# Mutating a nanobody against an Aeromonas helix-turn-helix protein

The target is a helix-turn-helix domain-containing protein from Aeromonas, possibly just one domain of it. The site combines a helical face bearing aromatic side chains, the loop before it and the acidic C-terminal end.

Target sequence: MKEETTMSDEEIYFPNEVIWLQFEQGLSLLAAWRGNRGLSQAELADRLGISLGELVVMEQPDYQLTRQQLALLAEALNIQHEHLTD

Starting nanobody (VHH): EVQLVESGGGVVQPGGSLRLSCAASGFTLSRYIMYWYRQAAGIERELIATIQSNGDTGYVDSVKGRFTISRDNSENTMYLQMNSLRAEDTGLYYCARRLRRTTTELYWGQGTLVTVSS

This is the structural model for those sequences.
Amino acid sequence: MKEETTMSDEEIYFPNEVIWLQFEQGLSLLAAWRGNRGLSQAELADRLGISLGELVVMEQPDYQLTRQQLALLAEALNIQHEHLTD
Amino acid sequence: EVQLVESGGGVVQPGGSLRLSCAASGFTLSRYIMYWYRQAAGIERELIATIQSNGDTGYVDSVKGRFTISRDNSENTMYLQMNSLRAEDTGLYYCARRLRRTTTELYWGQGTLVTVSS
Repeated sequence: MKEETTMSDEEIYFPNEVIWLQFEQGLSLLAAWRGNRGLSQAELADRLGISLGELVVMEQPDYQLTRQQLALLAEALNIQHEHLTD
Repeated sequence: EVQLVESGGGVVQPGGSLRLSCAASGFTLSRYIMYWYRQAAGIERELIATIQSNGDTGYVDSVKGRFTISRDNSENTMYLQMNSLRAEDTGLYYCARRLRRTTTELYWGQGTLVTVSS
């Protein structure tokens, strides 16, 4: 499978607000989705059953979400895994 | 492999129109979120318009109602129709595609110059 990078980005759809929070305001993808859903960091942390400090770390631009974190976030934000992964 | 080539820039009077083109190669343009940016002298690049695979578009407030992003899938080309041009629209115009969903890093074209002056 020589064209993996092209396949990872194709045909996924994002709300315009998520795109513009990322690219105009420089937010991480996770932070952009949380903003789109109208949740504070504290509210999302509570939905995930984690501390605020843990969520703040997860929202850093270079943080790599684990598979378990992705599953919890997809449910809490009402999105698909593909919305938070490559 | 991924290449983006902008064209269509030029010199126009205020109130005039231009249509920019972004020819893509190495990927199917209609499958990606595509971006137009512009850069005035001494300023960082500014995101001005987006188009997604489903055709949904977004614009920065300063161009809403004046600029229209579109694409022609058979030509693998994106367009920016710019109407009612103003002096503050002067700058280099770039099309872009992101590298991956989880990053804001972009593939860039070389840019096309738009000058709005008498």

All structures and binding changes here are computed predictions, not measurements. Numbering runs sequentially along each chain rather than following an antibody scheme, and every mutation is made in the binder, on the running best.

## R to S at position 100

R to S at position 100, in CDR3, is predicted to bind more loosely than the starting design. The arginine lies against target D86 and forms a salt bridge with it, while serine offers only a hydrogen bond. Losing the charge pair with nothing to compensate is the likely cost, and R100 stays.

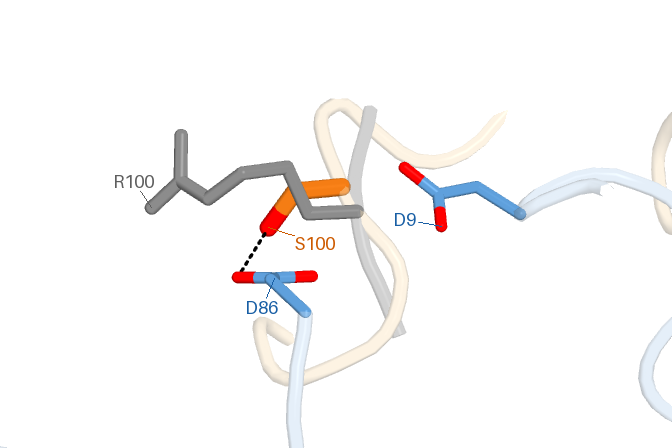
R to S at position 100 near target D9 and D86, with the old side chain gray, the new one orange and target residues blue. Only one of the repeated predictions is pictured each time, with dashes for its possible hydrogen bonds; only those that persist from model to model count as bonds in the text.

## S to G at position 53

S to G at position 53 leaves the nanobody a stronger predicted binder. This CDR2 residue only grazes the target, at E11 before and Y13 afterwards, but binder R101 gains packing and a hydrogen bond to the backbone of target D86. Glycine's backbone freedom may let the binder settle differently. This mutant becomes the running best.

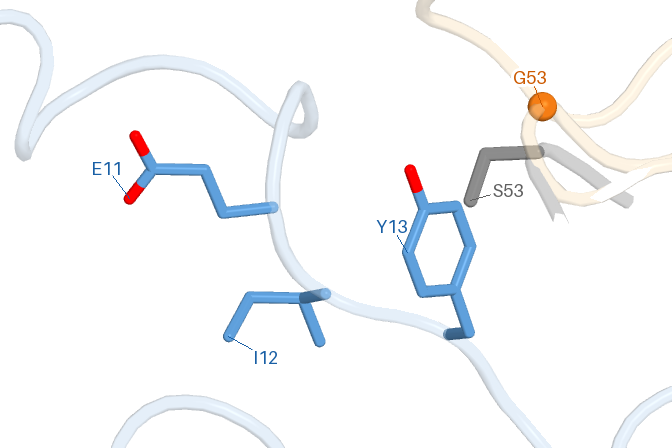
S to G at position 53, with target E11, I12 and Y13.

## R to Q at position 98, T to M at position 102

Once R to Q at position 98 and T to M at position 102 are made in CDR3, the modelled interaction is strengthened. Q98 still rests on target F23 but lacks arginine's salt bridge to target D9. M102 gives up a side-chain hydrogen bond to target D86, keeps the backbone one and reaches target L29 and L84.

Hydrophobic contact with those leucines may outweigh the polar losses, which include binder R101's newly gained hydrogen bond, but neither mutation is tested alone. Both carry forward.

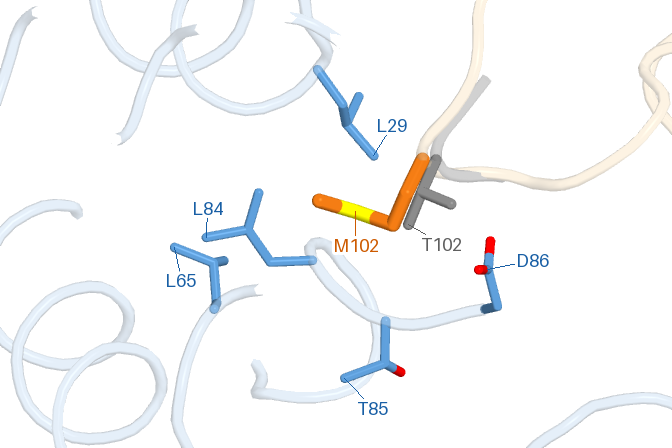
T to M at position 102, with target L29, L84, T85 and D86.

## L to E at position 99, M to K at position 102

With L to E at position 99 and M to K at position 102, binding is expected to be disfavoured. Position 99 makes no lasting target contact either way. K102 hydrogen-bonds to target Q64 but leaves target L29 and L84, plausibly a poor trade, though the glutamate could also disturb CDR3. Neither is kept.

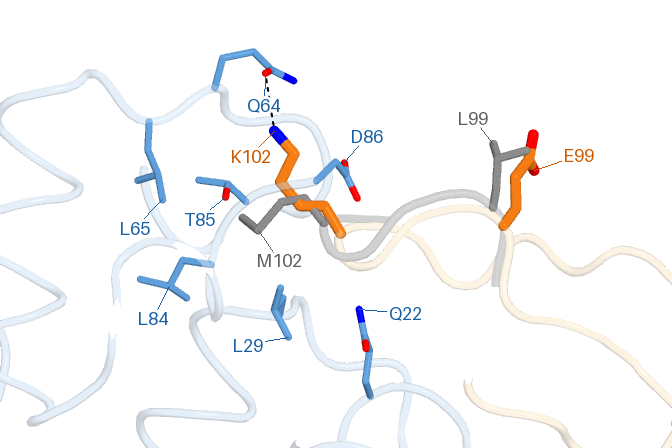
M to K at position 102 and L to E at position 99, with target L29, Q64, L84 and D86.

## Y to V at position 32, G to L at 58, Q to R at 98, M to R at 102

When Y to V at position 32, G to L at 58, Q to R at 98 and M to R at 102 are introduced, predicted binding is greatly weakened. Position 32 stays off the target, R98 adds a hydrogen bond to target Q22, and R102 retains methionine's partners.

L58 now presses against target N16 and I19, while binder T50 loses its hydrogen bond and packing with target W20. Leucine may be wedging the surfaces apart, but the blame cannot be isolated. The set is dropped.

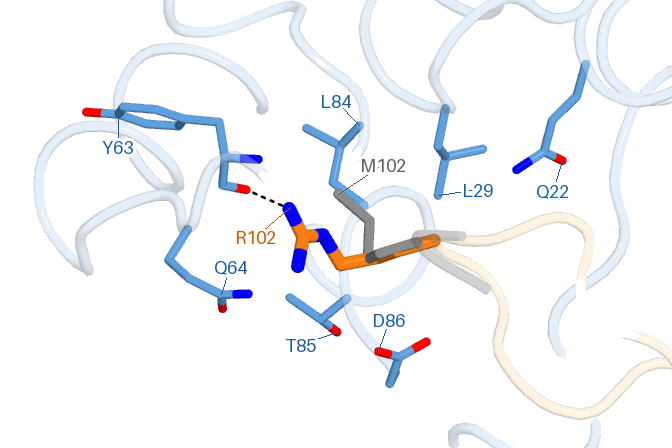
M to R at position 102, with target L29, L84, T85 and D86.

## R to K at position 31

R to K at position 31 is predicted to be about level with the running best. The CDR1 arginine only brushes target E4 and T5, and lysine has no persistent partner, so little seems to be at stake. R31 stays.

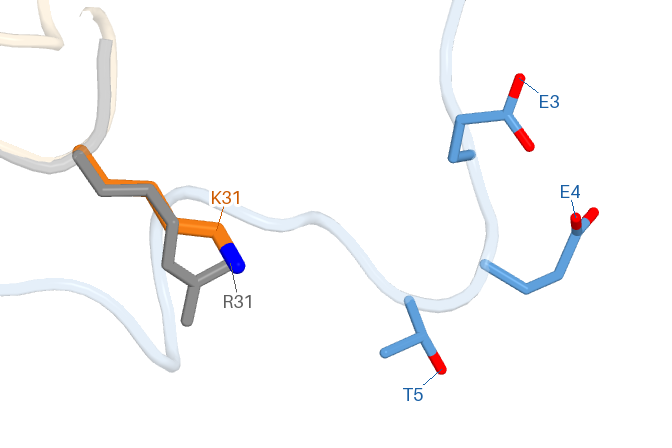
R to K at position 31, with target E3, E4 and T5.

## R to T at position 100

R to T at position 100 leaves a much weaker predicted binder. Threonine still touches target D86, but the salt bridge is gone and no hydrogen bond replaces it. Mere contact appears to serve this carboxylate poorly, and R100 is retained.

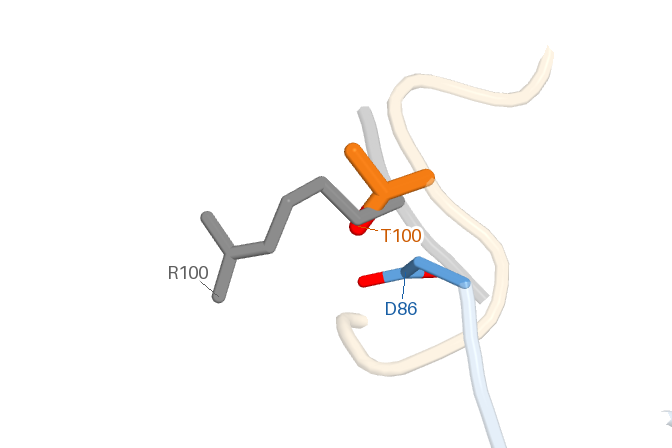
R to T at position 100, with target D86.

## T to S at position 103

Once T to S at position 103 is made, computed binding is roughly preserved. Either residue just skims target Q22 and F23, suggesting that threonine's methyl group does little. Binder R101 and T104 lose contact with target Q22 at no evident cost. The running best stands.

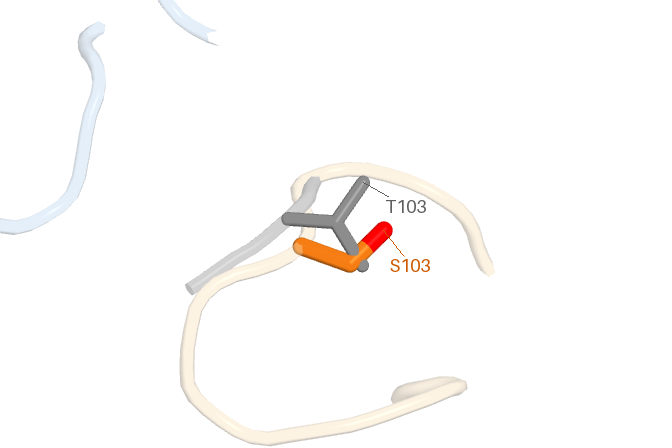
T to S at position 103, with no target residue close enough to draw.

## L to F at position 106

With L to F at position 106, binding is expected to be largely unaffected. Both CDR3 side chains lie against target F23, so an aromatic ring offers no apparent advantage. Gains at target F14 and I19 accompany losses at Q22 and L29. L106 stays.

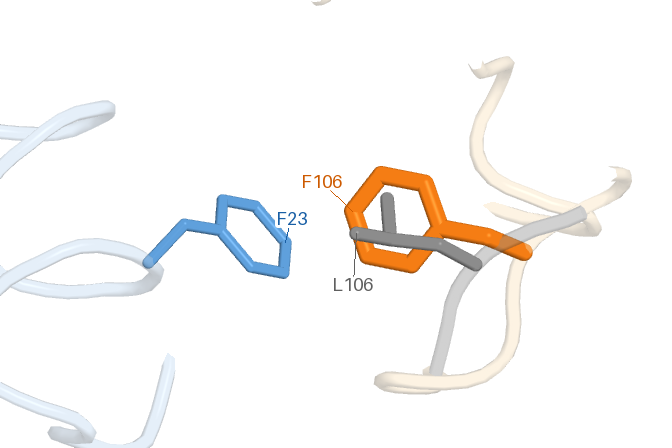
L to F at position 106, with target F23.

## G to A at position 58

When G to A at position 58 is introduced, modelled binding is essentially unchanged. Alanine's methyl meets target N16 and W20, which glycine scarcely reaches, and binder Y35 picks up target I19. There seems to be room for a small side chain here in CDR2, but no reward, and G58 remains.

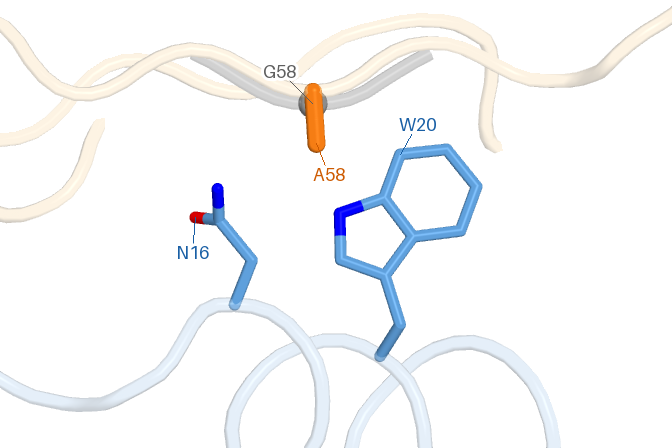
G to A at position 58, with target N16 and W20.

## R to T at position 100, T to S at position 104

R to T at position 100 with T to S at position 104 is predicted to bind far more loosely than the running best. T100 again touches target D86 without a polar bond. Position 104 shifts from target Q22 to F23, and binder M102 loses target L29. Since T100 alone does similar damage, it is the likelier cause. Both are discarded.

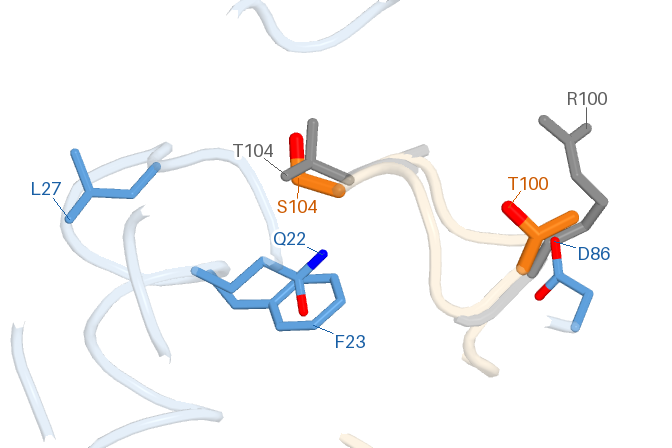
T to S at position 104 and R to T at position 100, with target Q22, F23 and D86.

## G to R at position 26, Y to A at 32, N to Y at 54, T to N at 103

G to R at position 26, Y to A at 32, N to Y at 54 and T to N at 103 leave a far weaker predicted binder. The CDR1 positions have no stable target contact before or after, and position 103 remains peripheral. Y54 loses asparagine's contact with target Y13, which binder D56 takes up.

Binder I33 and L47 also let go of target I19 and F23 respectively, and binder T50 loses its hydrogen bond to target W20. That suggests a shifted fit, with no single mutation clearly responsible. None is kept.

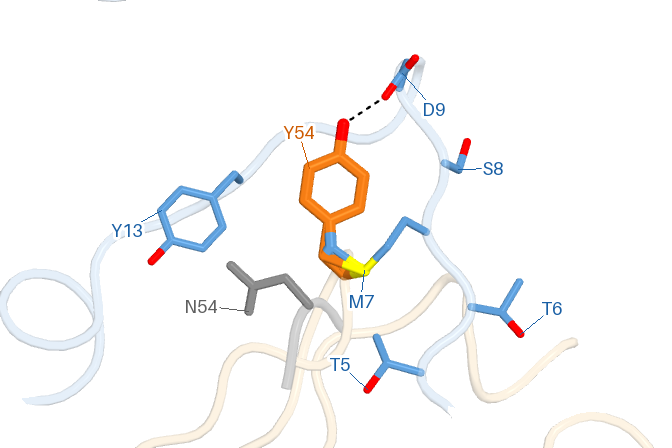
N to Y at position 54, with target M7, D9 and Y13.

## T to S at position 103, L to M at position 106

Once T to S at position 103 and L to M at position 106 are made, the predicted interaction stays about the same. S103 remains on the fringe of target Q22 and F23, and methionine takes over leucine's contact with that F23 ring, which seems to accept various hydrophobic partners. The running best is unchanged.

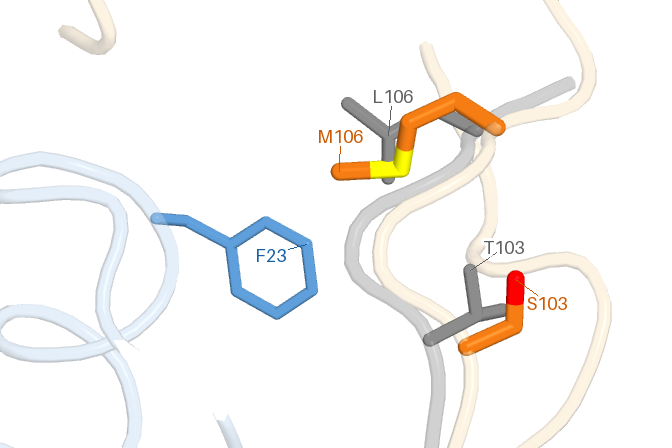
T to S at position 103 and L to M at position 106, with target F23.

## R to T at position 100, M to T at 102, T to S at 104, L to M at 106

With R to T at position 100, M to T at 102, T to S at 104 and L to M at 106, binding is expected to be favoured. The salt bridge goes, but both new threonines hydrogen-bond to target D86, and T102 holds methionine's contacts, including target L29 and L84. S104 eases away from target Q22, and M106 stays on target F23. Binder I33, Y35 and R101 gain contact with target F14, I19 and D86 respectively.

T100 fares badly beside M102, so context matters. The paired hydroxyls may satisfy the carboxylate, though that cannot be the whole story, since S100 beside T102 loses to arginine. All four mutations carry forward, and the credit belongs to the combination.

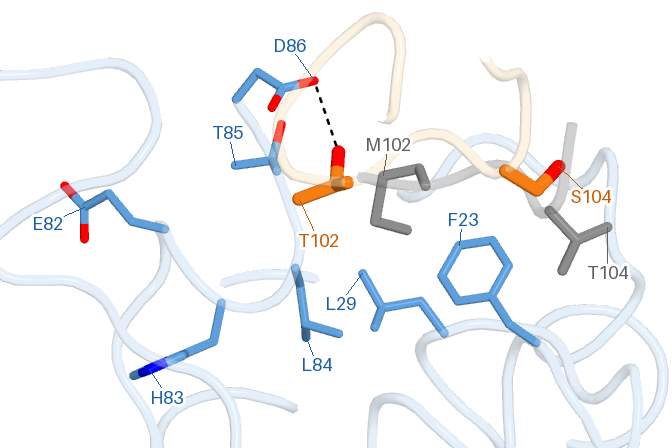
M to T at position 102 and T to S at position 104, with target F23, L29, L84 and D86.

## N to Q at position 54

When N to Q at position 54 is introduced, computed binding is weakened. Glutamine keeps the amide but loses contact with target Y13. Binder Y35 and L47 slip off target I19 and F23, and the hydrogen bond from binder T50 to target W20 disappears. The longer side chain may unsettle CDR2, so N54 stays.

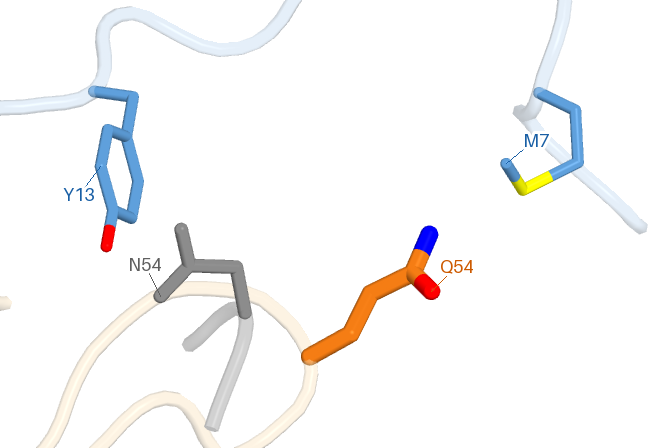
N to Q at position 54, with target M7 and Y13.

## M to P at position 106

M to P at position 106 is predicted to bind far more loosely. Methionine lies against target F23, whereas the proline mutant cannot be placed reliably, leaving its contacts unknown. Proline's constrained backbone and missing amide hydrogen may distort the end of CDR3. M106 is retained.

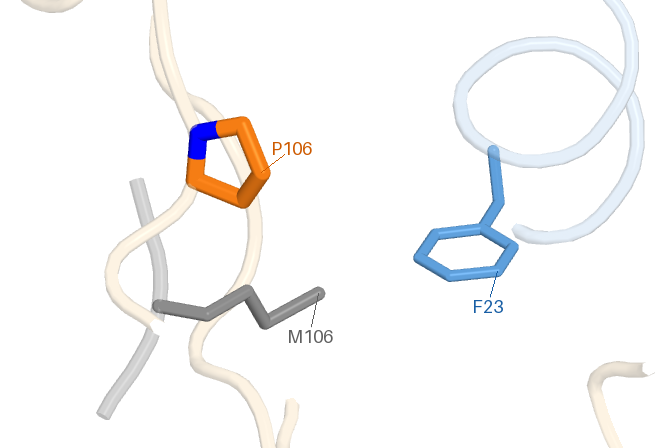
M to P at position 106, with target F23.

## Y to Q at position 35, G to I at position 58

Y to Q at position 35 and G to I at position 58 leave a much weaker predicted binder. Y35 covers target I19 and F23, and G58 sits at the edge of target N16 and W20. The mutant yields no trustworthy bound structure, so lost aromatic packing and crowding by isoleucine are only possibilities. Neither is kept.

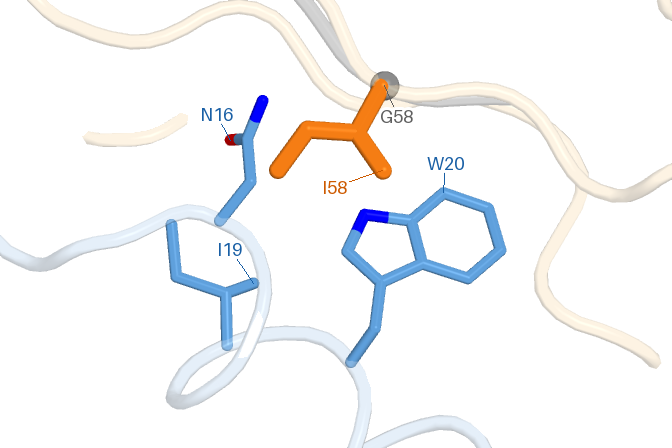
G to I at position 58, laid onto the earlier design's pose, with target N16, I19 and W20.

## I to Y at position 33

Once I to Y at position 33 is made, the modelled interaction is severely undermined. This CDR1 isoleucine nestles against target F14 and I19. Tyrosine may be too large for that space, although the mutant's placement is too uncertain to show it. I33 stays.

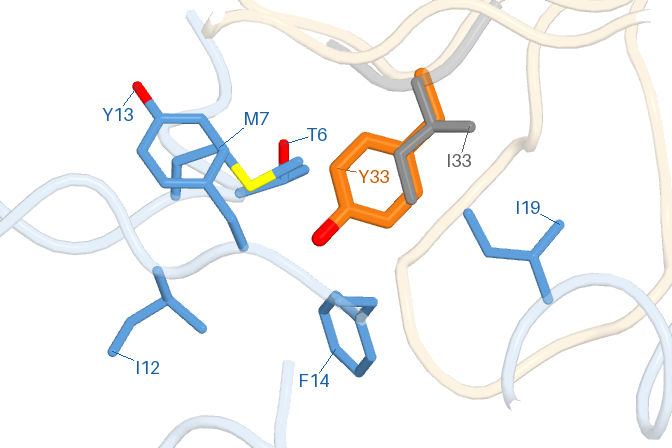
I to Y at position 33, with target I12, Y13, F14 and I19.

## G to D at position 58

With G to D at position 58, binding is expected to be about unaffected. Like alanine, aspartate makes fuller contact with target N16 and W20 than glycine does, without benefit. A short side chain seems tolerable even when charged. G58 remains.

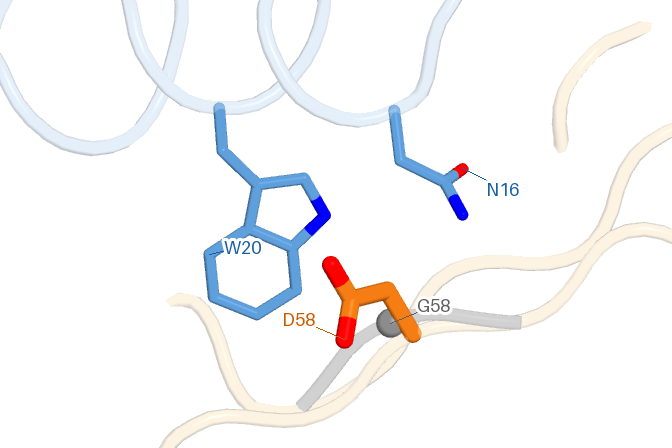
G to D at position 58, with target N16 and W20.

## The resulting design

The overall best carries S to G at position 53, R to Q at 98, R to T at 100, T to S at 104 and L to M at 106, with position 102 back at its original threonine. It is predicted to bind far better than the start, with a confidently modelled interface.

Final sequence: EVQLVESGGGVVQPGGSLRLSCAASGFTLSRYIMYWYRQAAGIERELIATIQGNGDTGYVDSVKGRFTISRDNSENTMYLQMNSLRAEDTGLYYCARQLTRTTSEMYWGQGTLVTVSS

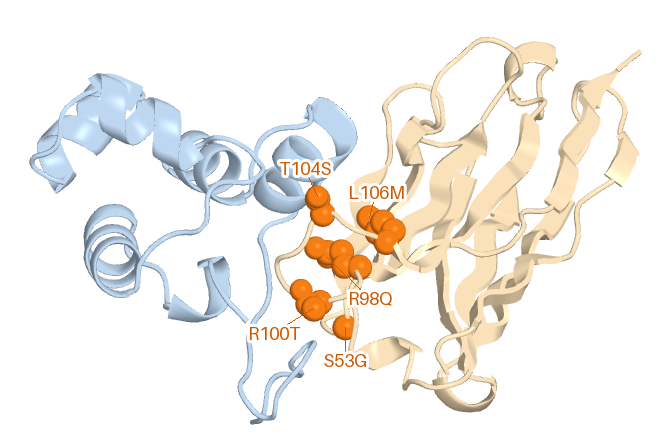
The whole final complex, with the target pale blue, the binder pale orange and side chains that differ from the start as orange spheres.

## What this target wants from a binder

The predictions favour hydrophobic cover for target F14, I19, W20 and F23, supplied by binder I33, Y35, framework L47 and V60, and leucine, methionine or phenylalanine at 106. Binder Q98 also rests on target F23. In CDR2 they favour glycine at 53, asparagine at 54 against target Y13, and a preserved hydrogen bond from T50 to target W20.

At the target's C-terminus, where binder R101 grips the backbone, they favour polar partners for target D86: either arginine at binder position 100, or threonines at 100 and 102 within the final CDR3 combination. Threonine or methionine at 102 can also reach target L29 and L84.

The predictions argue against replacing R100 alone with serine or threonine, lengthening residue 54, tyrosine at 33 and proline at 106. Bulky branched residues at 58, glutamine at 35 and positive charge at 102 are also suspect, though each appears only alongside other mutations.